The binder covered a surface of a ketosteroid isomerase-like protein from Actinomycetes where a helix, several strands and their loops bring acidic and aromatic side chains together. Nothing was measured at the bench: all structures and outcomes were computed.

Target sequence: MISAQKTIEAHLAAIAGRDLEAYAETLHDDVIVVLPNGKTLEGREAVLEFHREWFSELDWTQKMCRIWEKETEGTLVSVYEADYHEGDYHARNLVSLVFTRVGDAWLLLHDQNTRL

Starting nanobody (VHH): QVQLVESGGGMVQPGGSLRLSCAASGFGFRYHSYSWVRRAPGKGPEWVSTISAGTGTTYYADSVKGRFTISRDNAKNTLYLQMNSLKPEDTALYYCARIAGGESSPDAISHWGQGTQVTVSS

Backbone model:
Amino acid sequence: MISAQKTIEAHLAAIAGRDLEAYAETLHDDVIVVLPNGKTLEGREAVLEFHREWFSELDWTQKMCRIWEKETEGTLVSVYEADYHEGDYHARNLVSLVFTRVGDAWLLLHDQNTRL
Amino acid sequence: QVQLVESGGGMVQPGGSLRLSCAASGFGFRYHSYSWVRRAPGKGPEWVSTISAGTGTTYYADSVKGRFTISRDNAKNTLYLQMNSLKPEDTALYYCARIAGGESSPDAISHWGQGTQVTVSS
Repeated sequence: MISAQKTIEAHLAAIAGRDLEAYAETLHDDVIVVLPNGKTLEGREAVLEFHREWFSELDWTQKMCRIWEKETEGTLVSVYEADYHEGDYHARNLVSLVFTRVGDAWLLLHDQNTRL
Repeated sequence: QVQLVESGGGMVQPGGSLRLSCAASGFGFRYHSYSWVRRAPGKGPEWVSTISAGTGTTYYADSVKGRFTISRDNAKNTLYLQMNSLKPEDTALYYCARIAGGESSPDAISHWGQGTQVTVSS
């Protein structure tokens, strides 16, 4: 059984490394991503299409600092402050990630991005 | 490297028309929203128009609504601004601006072009 902690580490490393295949392996089939502007990406296909394009661009950086985390039976919620730069644009976002247990795996079900 | 290059500016008489172009390279053009922003002599930047990624929804400042049309051609990686019924107060340096990925606010500008001058006078 892979721990929820190992899954979230793999998820964040995939983003930092722009590794779409590794990122995809951490997604629940019904994943939802809410972007800082409120746009919602529903399901694996929409989420992967967005991240394929985002990972292909080299002019952004993002630093993640975990500020809160709780694990209960079958659920892990982890919250990060993200310091994001893209060209002249700079933003701070809260990133709330919800992983759920599916069999012996933990998979990302919800990713909420809130502009600070 | 992200590049945005404006062209199509020039001198026209009041009531005339111009079409500005912004050629983009070095990134996935269709996945971004874009704005036109102008800077008149002695003034700060003024937002003119935005076109969204995805749906291509367009927005305009009140001062240009009905006269200007923003558009994009994703196949040519080019943003356009059609300017009709030009007035002397439209005289400005016009910038093409890329909005950061995943953003829609005209304030979330990641990159600017160098600008193209539009001068409206008799």

Numbering runs sequentially along each chain, not by an antibody scheme. Residues are the binder's unless assigned to the target. Each step modified the parent, meaning the best design so far.

## Step 1: Y31->R and I109->W

Y31 in CDR1 rested against target E53, while I109 in CDR3 grazed target D88 and Y89. Per the model, these swaps probably lowered affinity sharply. No reliable pose emerged, and neither swap could be blamed separately.

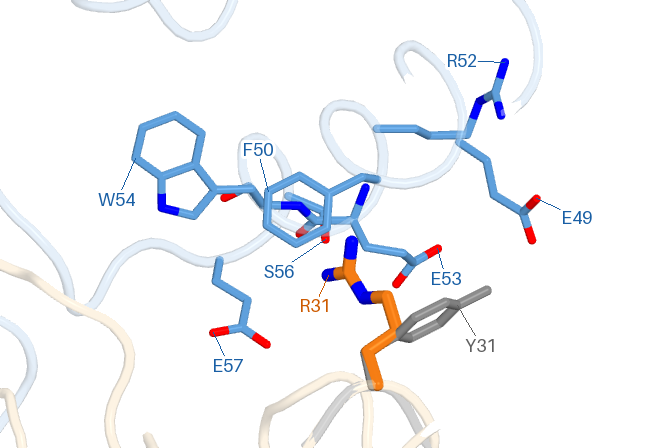
Y31->R overlaid on the parent's pose near target E53, with the old side chain gray, the new one orange and target residues blue. Dashes in these pictures mark polar contacts in a single prediction; the text follows the consensus of the predictions, so the two can differ.

## Step 2: S52->E

S52 in CDR2 had no lasting contact with the target. With this swap, the binder was expected to grip far more loosely than the parent. It could not be placed with confidence, so contacts offered no explanation.

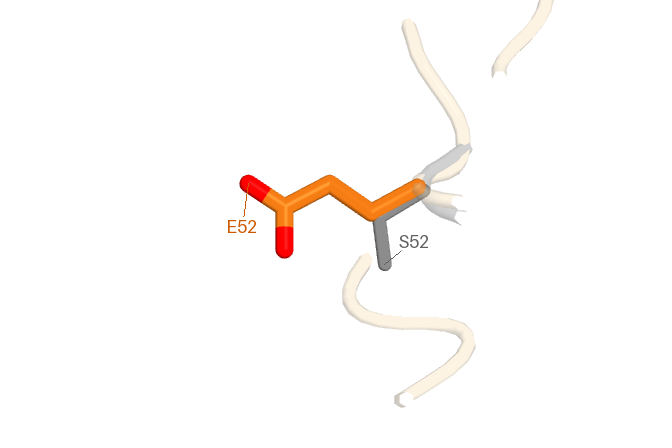
S52->E overlaid on the parent's pose, with no target residue near enough to draw.

## Step 3: A100->M

A100 in CDR3 lay against target Y89. Following the swap, predicted binding was much worse than the parent's. The pose was unresolved, but methionine may have been too long for the space beside that ring.

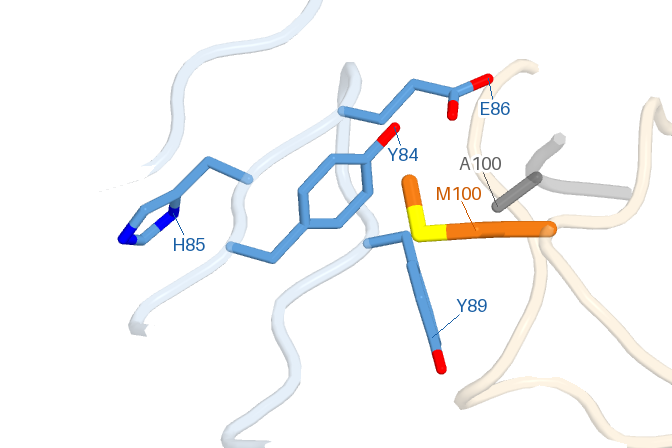
A100->M overlaid on the parent's pose near target E86 and Y89.

## Step 4: G101->F and E103->Y

In CDR3, the G101 backbone hydrogen-bonded to target E86. E103 leaned on and hydrogen-bonded to target Y89, and formed a salt bridge with target R115. The computed verdict was strongly beneficial, and this variant became the parent.

F101 kept the backbone bond and nestled against target F50, E53, W54 and E57. Y103 fitted among target P36, Y84, Y89 and R115 and hydrogen-bonded to target N93. D107 now paired with target R115, and A100 met target E86. Burying more aromatic surface probably helped, though neither swap was tested alone.

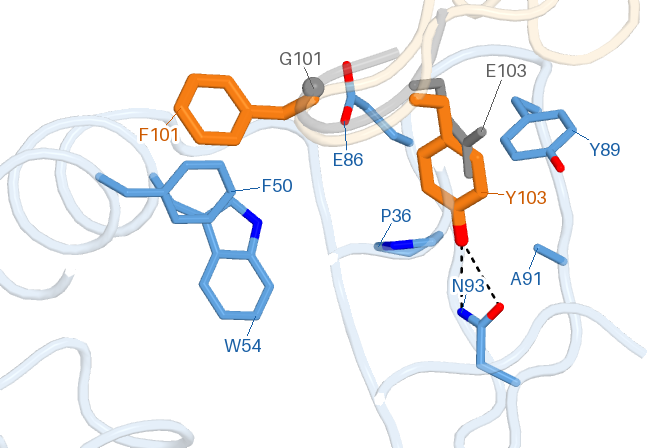
G101->F and E103->Y among target P36, F50, W54, Y89 and N93.

## Step 5: A100->Y and A108->L

Both alanines touched target Y89, and A100 also met target E86. The model indicated that affinity probably fell steeply. No dependable pose formed; as with methionine at 100, crowding near target Y89 was a plausible cause.

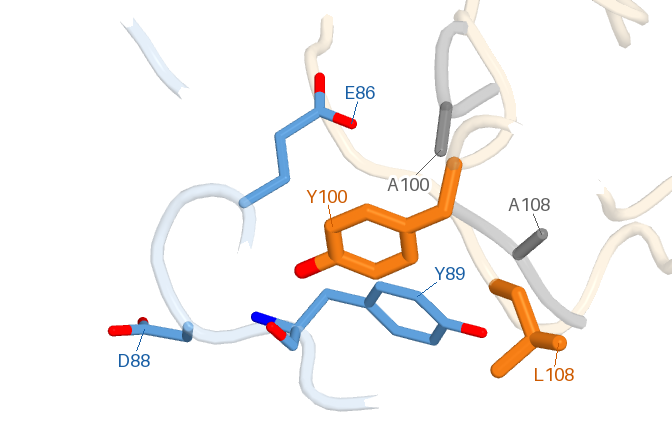
A100->Y and A108->L beside target E86, D88 and Y89.

## Step 6: S110->D

S110 in CDR3 sat against target E86, hydrogen-bonding to it and, backbone to backbone, to target D88. Once aspartate replaced it, the predicted grip was far looser than the parent's. The placement was uncertain, perhaps because the neighboring target acids repelled the new carboxylate.

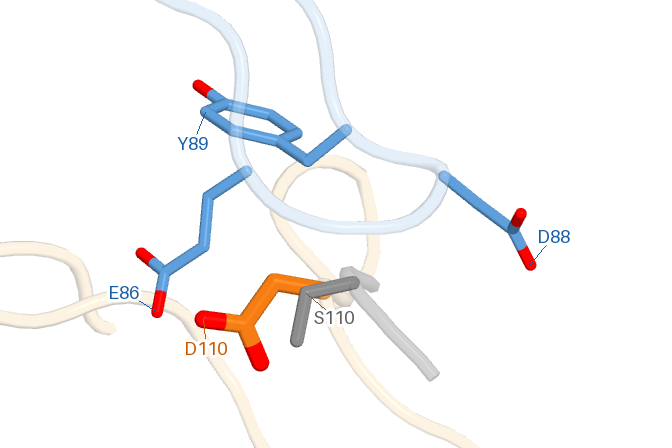
S110->D beside target E86, D88 and Y89.

## Step 7: R98->K and I109->Y

R98 in CDR3 formed salt bridges with target E57, D59 and E86, while I109 brushed target D88 and Y89. After these swaps, the target was predicted to be bound less well. K98 kept only the bridge to target E86, and Y109 stayed peripheral. Lysine probably could not span the acids as arginine's broad guanidinium group did, although Y109 may have contributed.

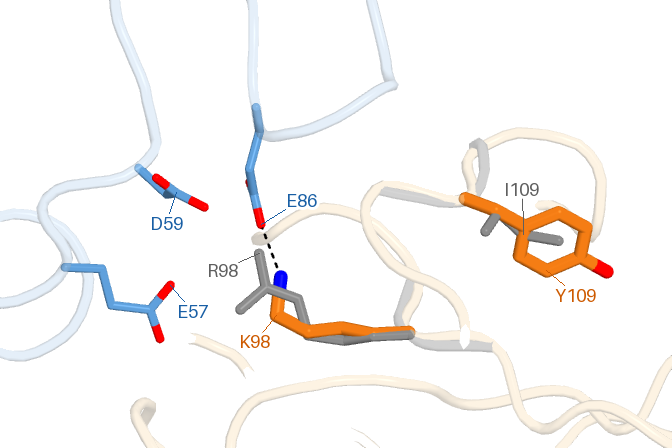
R98->K and I109->Y, with target E57, D59 and E86.

## Step 8: F27->L

F27 in CDR1 made only glancing contact with target E57. The model judged the swap strongly detrimental. L27 skimmed target S56 and E57, while R98 lost its bridges to target D59 and E86. The phenylalanine may have braced the loops that positioned R98.

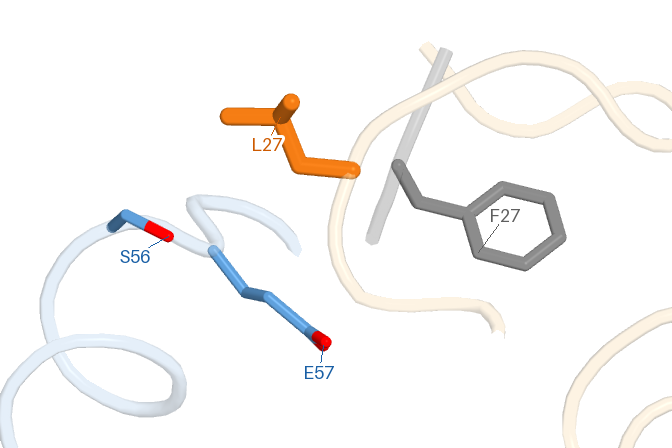
F27->L near target S56 and E57.

## Step 9: I99->Y

I99 in CDR3 scarcely reached target E86. According to the model, tyrosine probably cut affinity severely. Y99 was just as marginal; the G28 backbone gained a hydrogen bond to target E57, and Y103 lost contact with target R115. These shifts did not readily explain so large a drop.

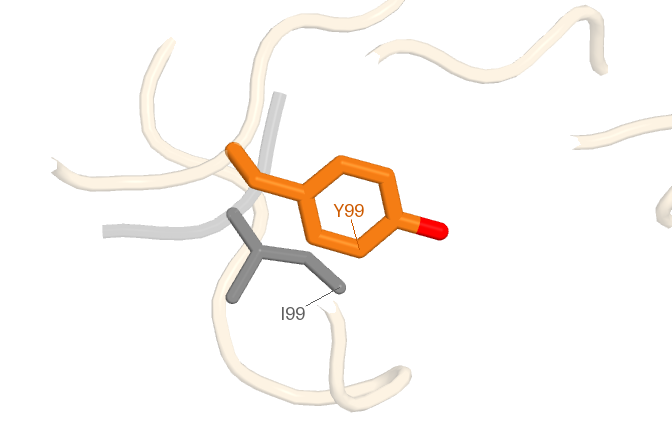
I99->Y, with no target residue within drawing range.

## Step 10: Y103->Q and S110->Y

Y103 lay among target P36, Y84, Y89 and R115 and bonded to target N93, while S110 held target E86 and D88. With both replaced, a much weaker grip was expected. No credible pose was found. Losing the ring at 103, crowding position 110, or both could have been responsible.

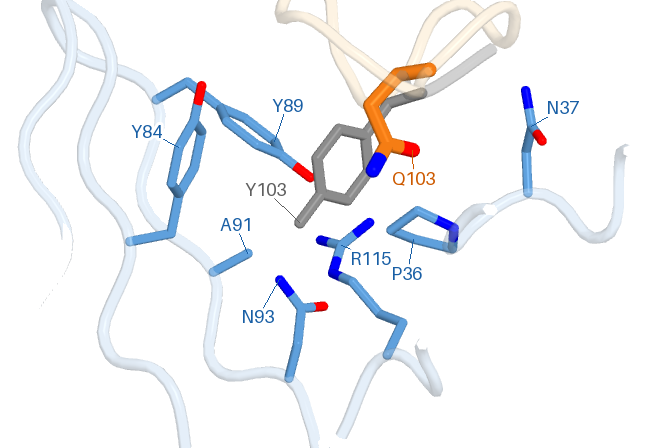
Y103->Q among target P36, Y84, Y89, N93 and R115.

## Step 11: R98->N and G102->E

R98 bridged target E57, D59 and E86, and the G102 backbone hydrogen-bonded to target N37. Following these swaps, modelled binding was far poorer than the parent's. The complex had no settled geometry. Removing a positive charge while adding a negative one probably suited this acidic surface badly.

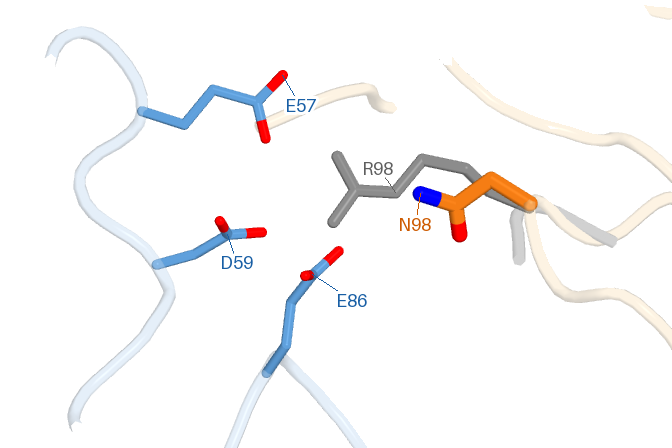
R98->N overlaid on the parent's pose beside target E57, D59 and E86.

## Step 12: S105->T

S105 in CDR3 lightly touched target R115. The computed verdict was beneficial, and the swap was carried forward. T105 hydrogen-bonded to that arginine, possibly because its added methyl group helped orient the hydroxyl.

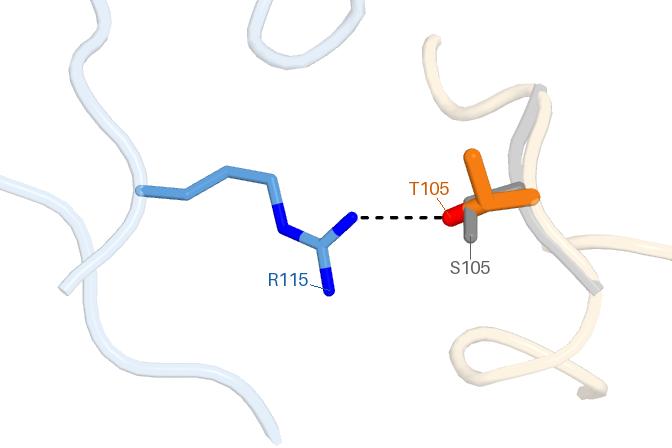
S105->T beside target R115.

## Step 13: T105->S and S110->R

T105 hydrogen-bonded to target R115, and S110 to target E86 and D88. Per the model, the pair probably reduced affinity greatly. No trustworthy pose remained. Because T105->S merely restored the step 4 residue, R110 was the likely cause, perhaps too bulky despite its complementary charge.

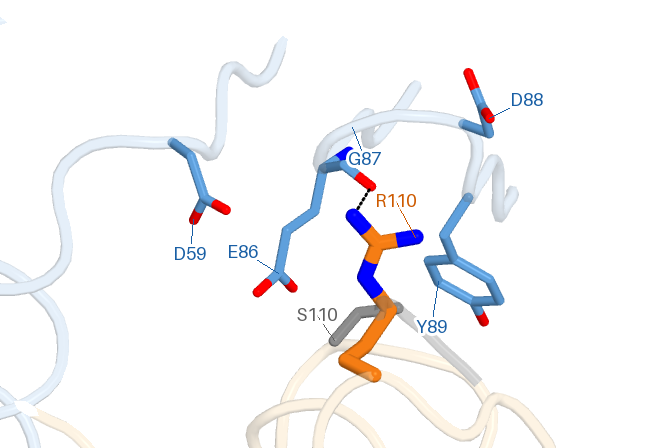
S110->R near target D59, E86, G87 and D88.

## Step 14: S52->E and F101->K

S52 still lacked a steady partner, while F101 lay against target F50, E53, W54 and E57 and bonded through its backbone to target E86. Once both swaps were made, the binder was predicted to grip more tightly, and it became the parent.

E52 formed a salt bridge with target K39. K101 kept the backbone bond and the packing with target F50, E53 and W54, adding a bridge to that glutamate. G28, Y31 and S104 gained contacts with target E53, E49 and N37 respectively, while H32 released target E57 and R98 released target D59. Better charge pairing probably outweighed these losses. Since S52->E alone had fared badly, its effect apparently depended on K101 or the swaps retained in between.

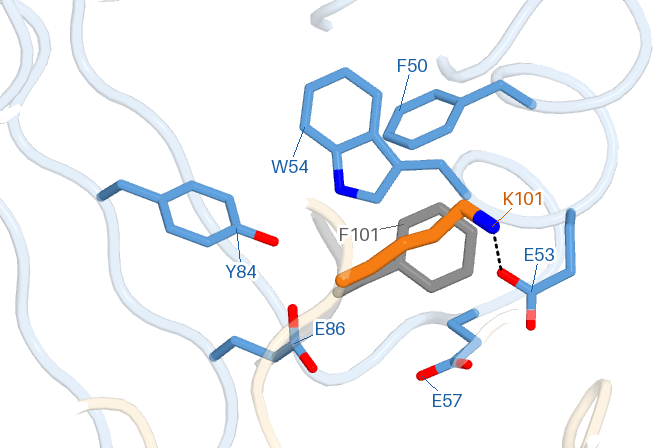
F101->K among target F50, E53, W54 and E86.

## Step 15: G102->M and D107->F

G102 bonded through its backbone to target N37, and D107 formed a salt bridge with target R115. After the swaps, the target was expected to be bound far less well. M102 kept its backbone bonds and reached target L35, P36, F50, W54 and Y84, but F107 only grazed target Y89. CDR1 contacts shifted toward target E57, and R98 regained target D59. The lost bridge at 107, or strain from replacing glycine, may have outweighed the added packing.

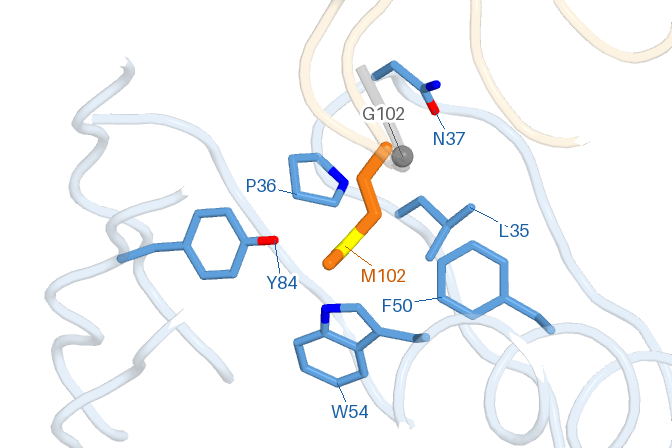
G102->M among target L35, P36, N37, F50, W54 and Y84.

## Step 16: Y103->W

Y103 contacted target P36, Y84, Y89, A91 and R115 and hydrogen-bonded to target N93. The model rated the variant heavily detrimental. W103 retained most of the packing but left target R115 and hydrogen-bonded to target Y89 instead of N93. Bonds from G28 and K101 to target E53, and from S104 to target N37, disappeared, although H32 and R98 recovered earlier contacts. The larger ring probably displaced the loop.

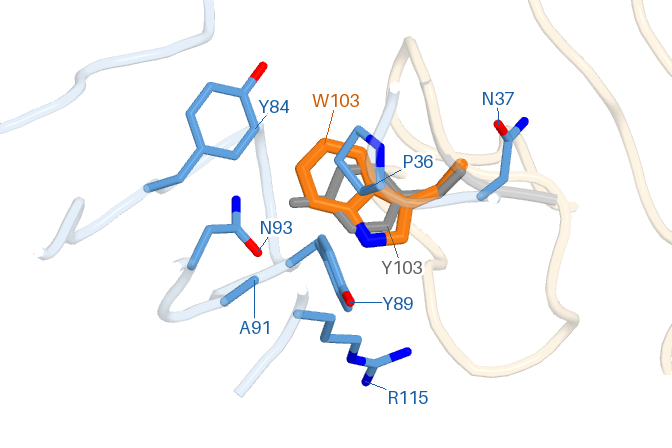
Y103->W among target P36, Y84, Y89, A91 and N93.

## Step 17: Y34->M and K101->P

Y34 in CDR1 had no persistent target contact, whereas K101 engaged target F50, E53, W54 and E86. By the model's estimate, these swaps probably lowered affinity. M34 stayed off the interface, P101 touched only target F50, and A100, Y103 and S110 each lost contact with part of the site. Proline lacks both a charge and a backbone NH, which likely mattered, though an indirect effect of M34 remained possible.

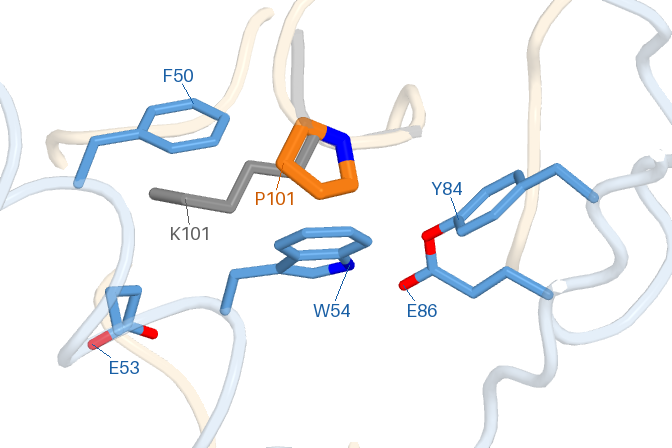
K101->P near target F50, E53, W54 and E86.

## The best design and what the target favored

The step 14 variant ranked highest, with predicted binding far better than the start's. It differed from the start by S52->E, G101->K, E103->Y and S105->T.

Final sequence: QVQLVESGGGMVQPGGSLRLSCAASGFGFRYHSYSWVRRAPGKGPEWVSTIEAGTGTTYYADSVKGRFTISRDNAKNTLYLQMNSLKPEDTALYYCARIAKGYSTPDAISHWGQGTQVTVSS

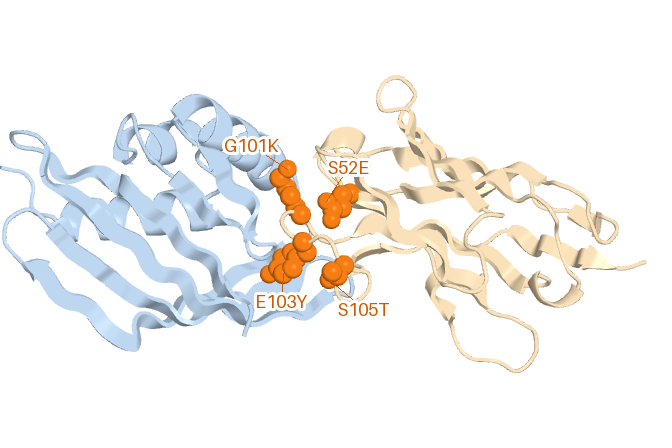
The final complex, with the target pale blue, the binder pale orange and the side chains changed from the start as orange spheres.

The predictions favored an interface carried by CDR3. They preferred arginine at 98 facing target E57 and E86, and tyrosine at 103 among target P36, Y84 and Y89, within hydrogen-bonding reach of target N93. Position 101 suited a side chain able to cover target F50 and W54 with its backbone NH free; lysine ranked best, tested only alongside E52, which faced target K39. Threonine at 105 and aspartate at 107 complemented target R115.

The predictions also favored staying small, with alanine at 100 and serine at 110, and, on the evidence of paired swaps only, glycine at 102 and alanine at 108. They argued against an acid at 110, tryptophan at 103 and probably proline at 101, and for keeping F27 and I99 despite their slight contact with the target.